Mutating a minibinder against a metallo-beta-lactamase domain protein

The starting design was an 87-residue minibinder lying against a metallo-beta-lactamase domain-containing protein from Phocaeicola vulgatus. Its first two helices covered a largely hydrophobic face of the target's sheet, and its first strand paired with the sheet's edge. All structures were predicted, and all binding outcomes were computed from their interfaces rather than measured.

Target sequence: MHAILNTFKSGVGDCVFMRLIKDDATFSIMIDCGKYTPEINLFIKEKLHKHIDLLIVTHIDDDHINGVCEMLIAMPEITIGKIFYNCYQLLSGEGAF

Starting binder sequence: DEELEEASRLLAAAIKRAARKIRAGDTDSDVFRELAHRVQRFLHIRRRYIEDDDEDEEEELYDEIEIYVDEEDDGLSVEIRFIYERQ

Modelled complex:
Amino acid sequence: MHAILNTFKSGVGDCVFMRLIKDDATFSIMIDCGKYTPEINLFIKEKLHKHIDLLIVTHIDDDHINGVCEMLIAMPEITIGKIFYNCYQLLSGEGAF
Amino acid sequence: DEELEEASRLLAAAIKRAARKIRAGDTDSDVFRELAHRVQRFLHIRRRYIEDDDEDEEEELYDEIEIYVDEEDDGLSVEIRFIYERQ
Repeated sequence: MHAILNTFKSGVGDCVFMRLIKDDATFSIMIDCGKYTPEINLFIKEKLHKHIDLLIVTHIDDDHINGVCEMLIAMPEITIGKIFYNCYQLLSGEGAF
Repeated sequence: DEELEEASRLLAAAIKRAARKIRAGDTDSDVFRELAHRVQRFLHIRRRYIEDDDEDEEEELYDEIEIYVDEEDDGLSVEIRFIYERQ
């Protein structure tokens, strides 16, 4: 099996994509997006076919999620399988202990 | 160098763990948080080893790295491909 990493400049930080490829199956992961750029838009359209299996947002501040909002506006047909937050706020179902 | 090799091994281990979770249909684990951390660390370390000068033209907006993971052995094969943006 292999993985493909693609990194894009996204304002202050990077926007990173990872595709995990085993046999004929591909699992796509997107990690952060501070600024949604035409290059990122083209990559999602051409290489990911407008689908992301897992979106990981490592920080909950606006500088890390703002580009995700821009993505949803620019590509409303996109499908996202799951969204994983920074674990500090994941506690869904039992938020507190 | 030694720092990059260690980052590569940690990334390979994180990839193997994530693949097992994906096969099990379980994405609510610290495995994917660790994967994101290891990806970001690997790219940070690699960037320092590749970017020794400031040929910071606007020609390279991103790159592509292929990582091959052998399940039987703890080696990591990394094949690097660069994708050039239109200038």

Each design mutated the parent sequence, meaning the best binder so far, and was compared with it. Residues belong to the binder unless assigned to the target.

The first design changed Ile67 to Leu. This strand residue made a backbone hydrogen bond with target Ala3 and rested against target Leu5. The mutation was predicted to be tolerated, with no gain, so the parent stayed. Leucine, an isomer of isoleucine, kept both contacts.

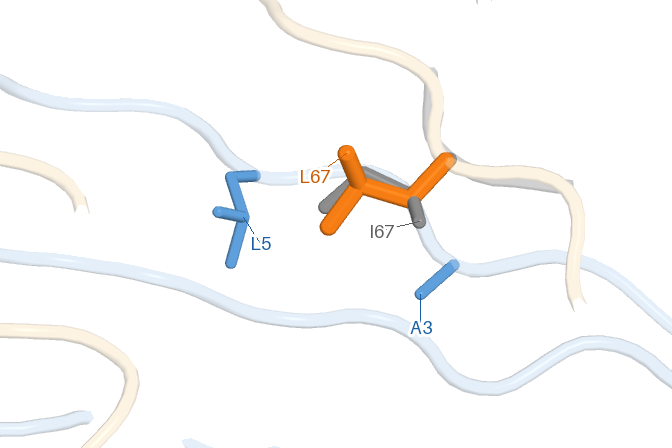
Ile67 to Leu beside target Ala3 and Leu5, with the old side chain gray, the new one orange and target residues blue. Only one of the repeated predictions is pictured each time, with dashes for its possible hydrogen bonds; only those that persist from model to model count as bonds in the text.

The next combined Leu11 to Trp, Leu35 to Ile and Leu43 to Met. Leu11 grazed target Leu5 and Met18, Leu35 met target Met18, and Leu43 covered target Thr7 and Val16. It scored far below the parent. No reliable binding arrangement emerged; bulky tryptophan may have crowded the interface, but its effect was not isolated.

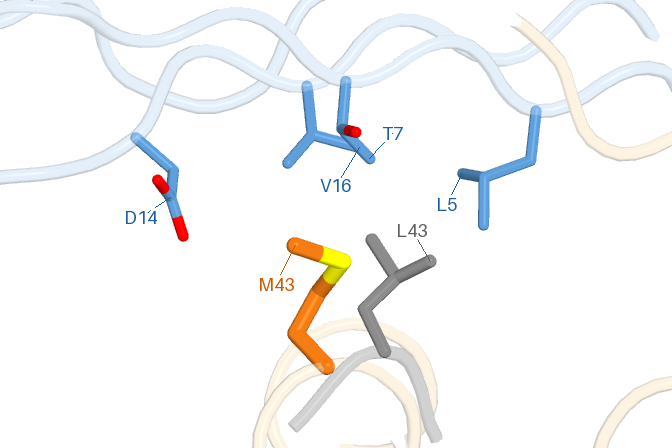
Leu43 to Met near target Leu5, Thr7, Asp14 and Val16.

Glu64 to His altered a strand residue that touched target Ile4, hydrogen-bonded to target Asn6 and formed a salt bridge with target Arg19. It came out ahead in the prediction and became the parent sequence. Histidine kept only the Ile4 contact, and a few interactions elsewhere disappeared, so the contacts did not explain the gain.

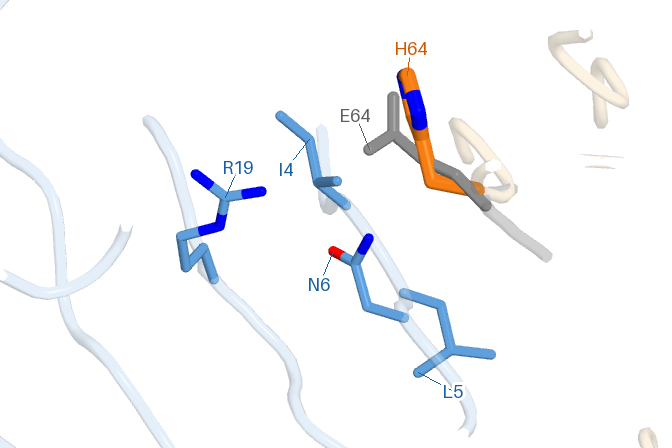
Glu64 to His with target Ile4, Leu5, Asn6 and Arg19.

Ile67 to Leu was tried on this parent, where isoleucine's only steady contact was its backbone bond to target Ala3. The design scored below the parent. Leucine kept the bond and added contact with target Leu5, yet it generally suits strands less well than beta-branched isoleucine, a possible cost that depends on context.

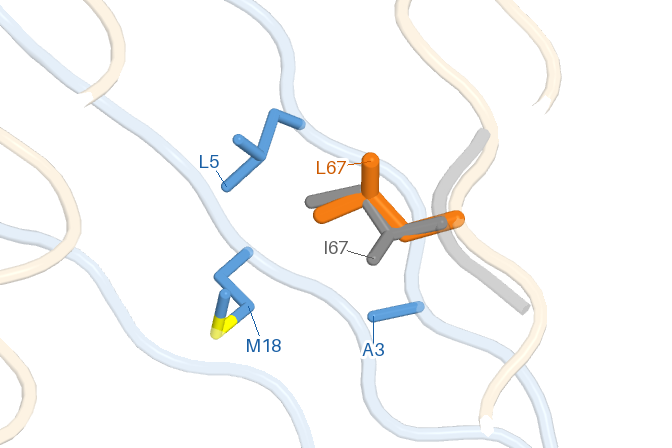
Ile67 to Leu near target Ala3, Leu5 and Met18.

Arg23 to Glu reversed a positive charge on the first helix, close to the similarly charged target Lys22. The prediction left it about level with the parent, which was retained. Glutamate formed a salt bridge with the lysine, but such pairs often add little when water competes for them.

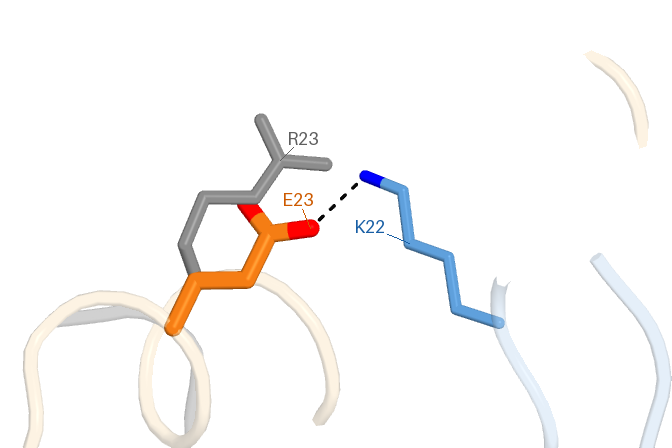
Arg23 to Glu beside target Lys22.

Arg33 to Leu, Glu60 to Gln and Tyr62 to Asn came together. Arg33 lay against target Cys87, Glu60 had no steady partner, and Tyr62 brushed target Thr7. This design came out behind in the prediction. Gln60 reached target Lys9 and Asn62 target Phe8, while the shorter Leu33 lost the cysteine contact, perhaps outweighing those additions.

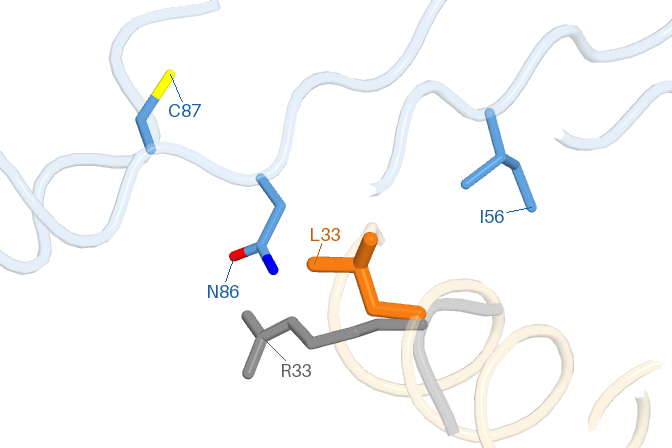
Arg33 to Leu with target Ile56, Asn86 and Cys87.

Another design made Ile22 to Leu, Phe32 to Gln and Ile65 to Val. Ile22 touched target Phe27, Phe32 sat on target Ile29, Leu54 and Phe84, and Ile65 paired with target Leu5. The combination was predicted to be very damaging. The binder sat differently, with all three positions out of steady contact. Polar glutamine plausibly suited the hydrophobic patch poorly, though either other mutation could have contributed.

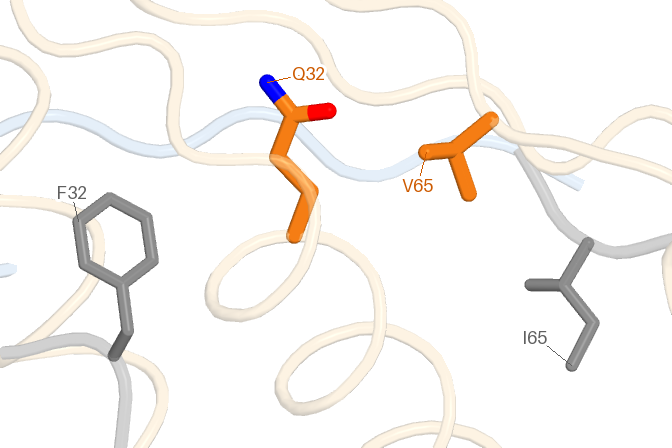
Phe32 to Gln and Ile65 to Val, with the parent laid onto the new pose.

Ala19 to Val, Thr27 to Ile and Ser29 to Arg followed. Ala19 touched target Met1, the loop residue Thr27 met target Phe27, and Ser29 skimmed target Phe84. The design scored above the parent and replaced it. Val19 now also reached target Leu20 and Lys22, and Ile27 added target Leu54, Lys82 and Phe84. Arg29 lay against that phenylalanine and hydrogen-bonded to the backbone of target Tyr85. Larger side chains probably covered the hydrophobic surface better, although no mutation could be credited alone.

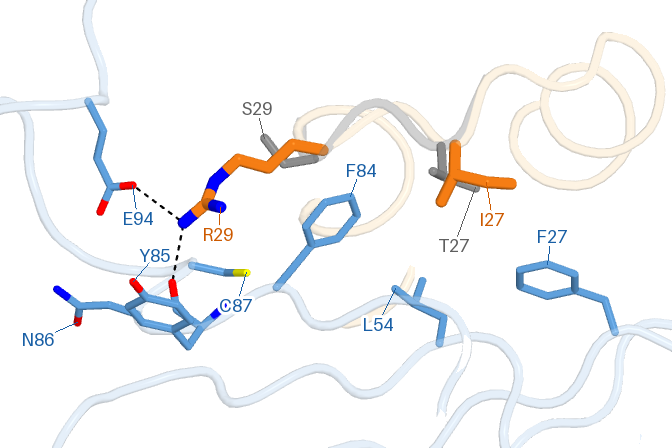
Thr27 to Ile and Ser29 to Arg near target Phe27, Leu54, Phe84 and Tyr85.

Ile22 to Val removed one carbon from a side chain resting on target Phe27. The mutation was predicted to be damaging. Valine still reached the ring, but the binder shifted and Ile15 lost target Leu20, suggesting that isoleucine's length helped seat the first helix.

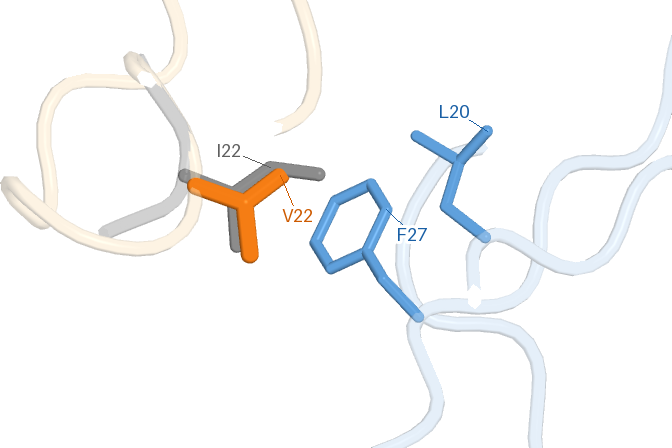
Ile22 to Val with target Leu20 and Phe27.

Ile67 to Leu was next joined by Tyr68 to Ser and Tyr84 to Arg. Ile67 contacted target Ala3 and Leu5, Tyr68 lay on target His2, and Tyr84 had no steady partner. The result scored below the parent. Leu67 kept its partners and Arg84 found none, while little Ser68 only grazed the histidine. Losing the aromatic contact may have contributed.

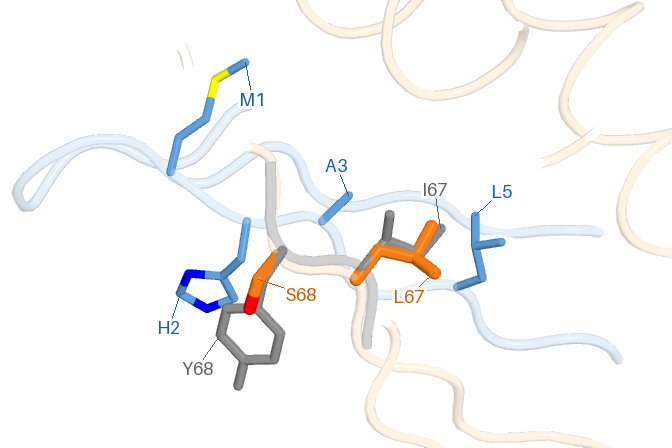
Ile67 to Leu and Tyr68 to Ser along target Met1, His2, Ala3 and Leu5.

Ile22 to Leu, alone, moved the branch point of the side chain touching target Phe27. It came out far behind in the prediction. The binder shifted, leucine lost steady contact, and Arg33 parted from target Cys87 and Tyr88. Since the two residues are equal in size, shape apparently mattered.

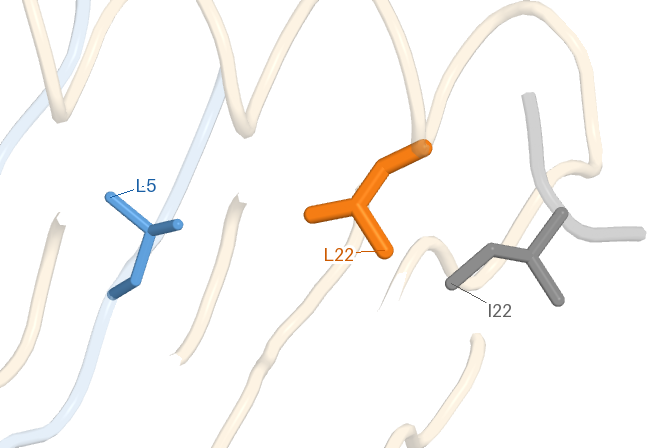
Ile22 to Leu with target Leu5, the parent laid onto the new pose.

Ile22 to Leu was then combined with Arg47 to Lys and Ile67 to Leu. The isoleucines contacted target Phe27 and the target's edge strand, respectively, and Arg47 formed a salt bridge with target Asp14. This scored far below the parent. The binder took a different position and all those contacts vanished. Leu22 alone had been costly, so the lysine could not be judged.

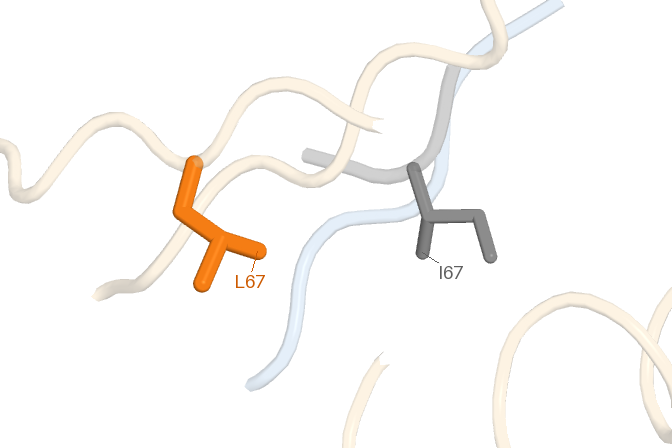
Ile67 to Leu, with the parent laid onto the new pose.

Ile67 to Leu was also made singly on this parent, at the residue bonded to target Ala3 and touching target Leu5. In the prediction it came out behind. Both contacts survived and others appeared nearby, leaving the decline unexplained by contacts.

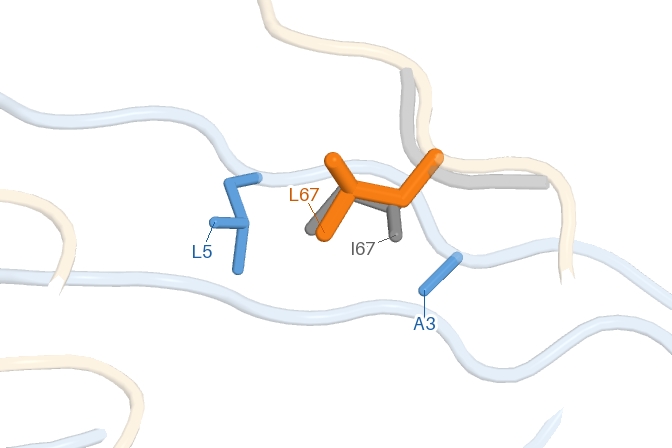
Ile67 to Leu against target Ala3 and Leu5.

A further design carried Ile22 to Leu, Phe32 to Met and Tyr84 to Arg. Ile22 touched target Phe27, Phe32 spanned target Phe27, Ile29, Leu54 and Phe84, and Tyr84 lacked a partner. The set was predicted to be damaging. Met32 kept only target Leu54 and Phe84, probably covering the patch less fully than a ring. Leu22 held its contact here, so its effect seemed to depend on the accompanying mutations.

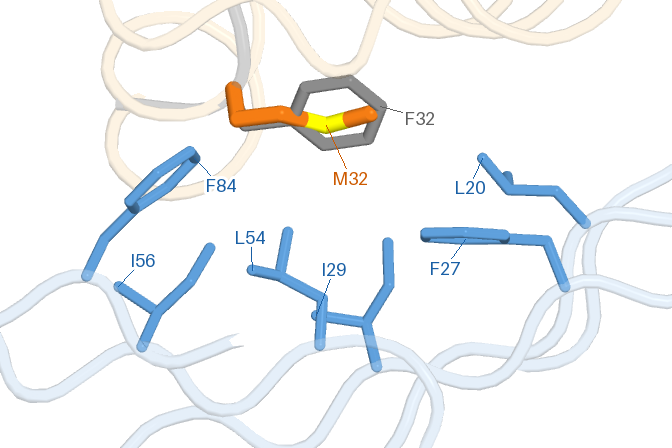
Phe32 to Met among target Phe27, Ile29, Leu54 and Phe84.

Ile22 to Phe put a ring at the position facing target Phe27. The design scored far below the parent. The new ring found no steady partner, the binder shifted, and Phe32 lost target Phe84. The site probably could not accommodate the bulk.

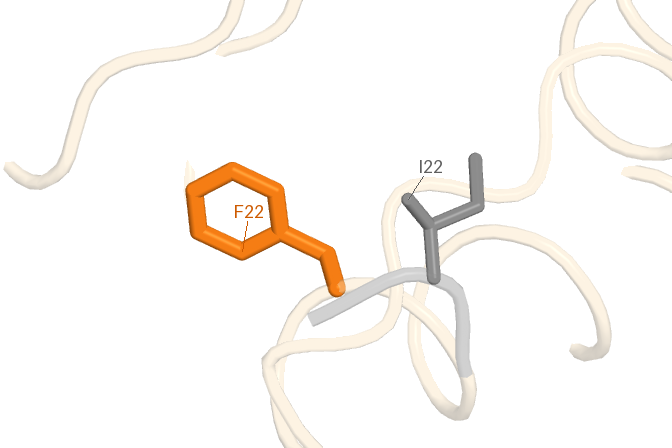
Ile22 to Phe, with the parent laid onto the new pose.

Asp28 to Gln, Arg33 to Lys and Val39 to Glu were tested together. Asp28 brushed target Phe84, Arg33 touched target Cys87 and Tyr88, and Val39 nestled among target Leu5, Met18 and Ile31. They were predicted to be severely damaging. No dependable placement was found. Burying glutamate's charge among hydrophobic residues was the likeliest cause, though it was not tested separately.

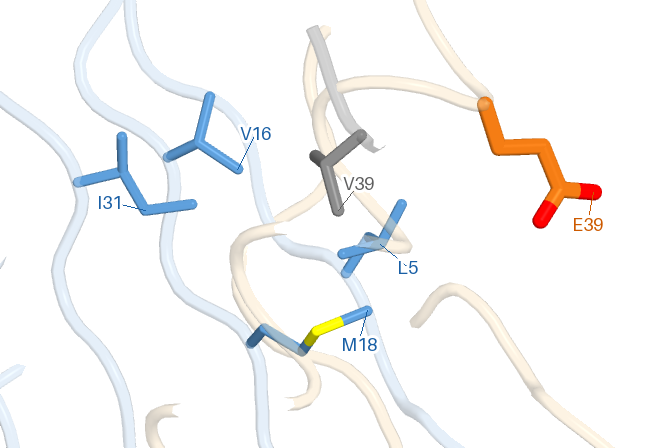
Val39 to Glu near target Leu5, Val16, Met18 and Ile31, laid onto the parent's pose.

Arg23 to Glu returned alongside His37 to Met and His64 to Val. Arg23 now touched target Lys22 and formed a salt bridge with target Asp23, His37 contacted target Tyr88, and His64 met target Ile4. The design came out behind in the prediction. Glu23 traded the aspartate bridge for one with the lysine, Met37 kept the tyrosine, and Val64 made only glancing contacts. Either the trade or the looser strand contact might have been responsible.

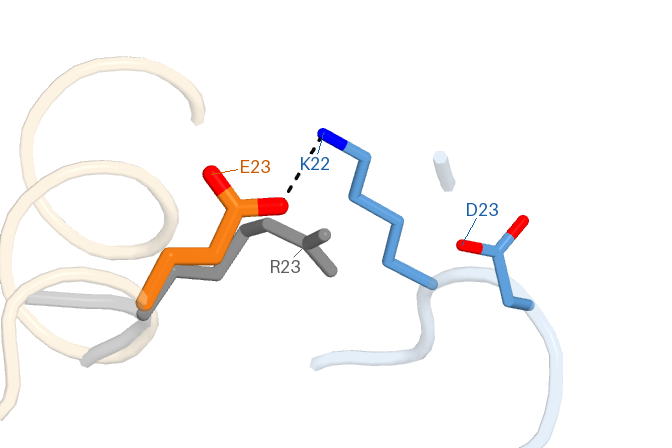
Arg23 to Glu with target Lys22 and Asp23.

Phe32 to Tyr added a hydroxyl to the ring lying on target Phe27, Ile29, Leu54 and Phe84. That single mutation scored far below the parent. Tyrosine lost the first two partners, and Ile27 also lost target Phe27. The patch probably offered neither room nor a hydrogen-bond partner for the hydroxyl.

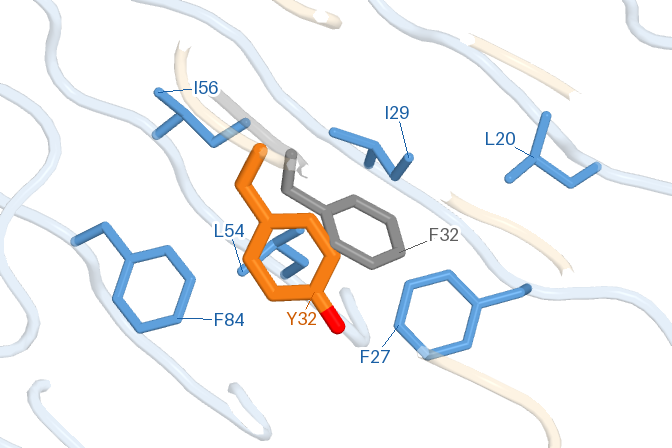
Phe32 to Tyr among target Phe27, Ile29, Leu54 and Phe84.

Ile22 to Arg, His64 to Gln and Ile65 to Val altered residues touching target Phe27, Ile4 and Leu5, respectively. The prediction put this design far behind. The binder shifted, although Arg22 still met the ring and Gln64 gained a hydrogen bond to target Asn6. Val65 kept its backbone bond but lost the side-chain contact. A long, charged residue at position 22 plausibly contributed, given that site's sensitivity to shape.

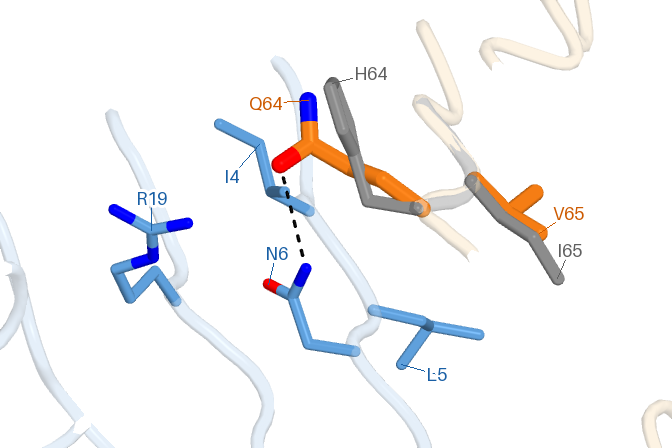
His64 to Gln and Ile65 to Val with target Ile4, Leu5, Asn6 and Arg19.

The best design carried Ala19 to Val, Thr27 to Ile, Ser29 to Arg and Glu64 to His. It scored far above the starting design, with a confidently predicted interface.

Final binder sequence: DEELEEASRLLAAAIKRAVRKIRAGDIDRDVFRELAHRVQRFLHIRRRYIEDDDEDEEEELYDHIEIYVDEEDDGLSVEIRFIYERQ

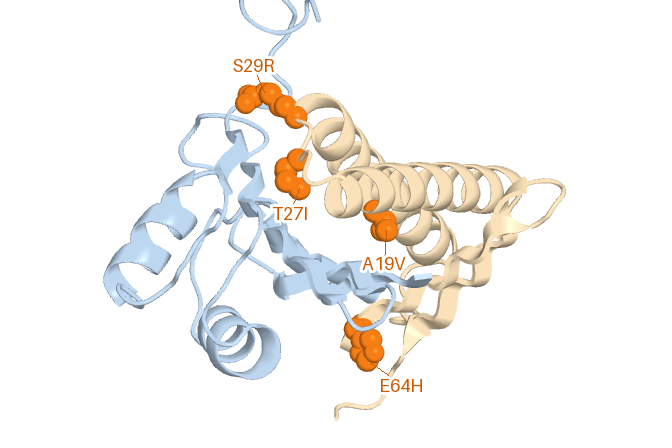
The final complex, with the target pale blue, the binder pale orange and the mutated side chains as orange spheres.

For this target, the predictions favored closely fitted hydrophobic side chains: isoleucine at binder position 22 against target Phe27, and phenylalanine at 32 across target Phe27, Ile29, Leu54 and Phe84. Val19, Ile27 and Arg29 extended that coverage as a group, while nonpolar Val39 sat over target Leu5, Met18 and Ile31. Along the strand, positions 65, 67 and 69 supplied backbone pairing, with isoleucine preferred at 67 and histidine over glutamate at 64. The predictions argued against resizing or reshaping residue 22, adding polarity at 32 and, less certainly, burying charge at 39. An added salt bridge or hydrogen bond was no assurance of better predicted binding.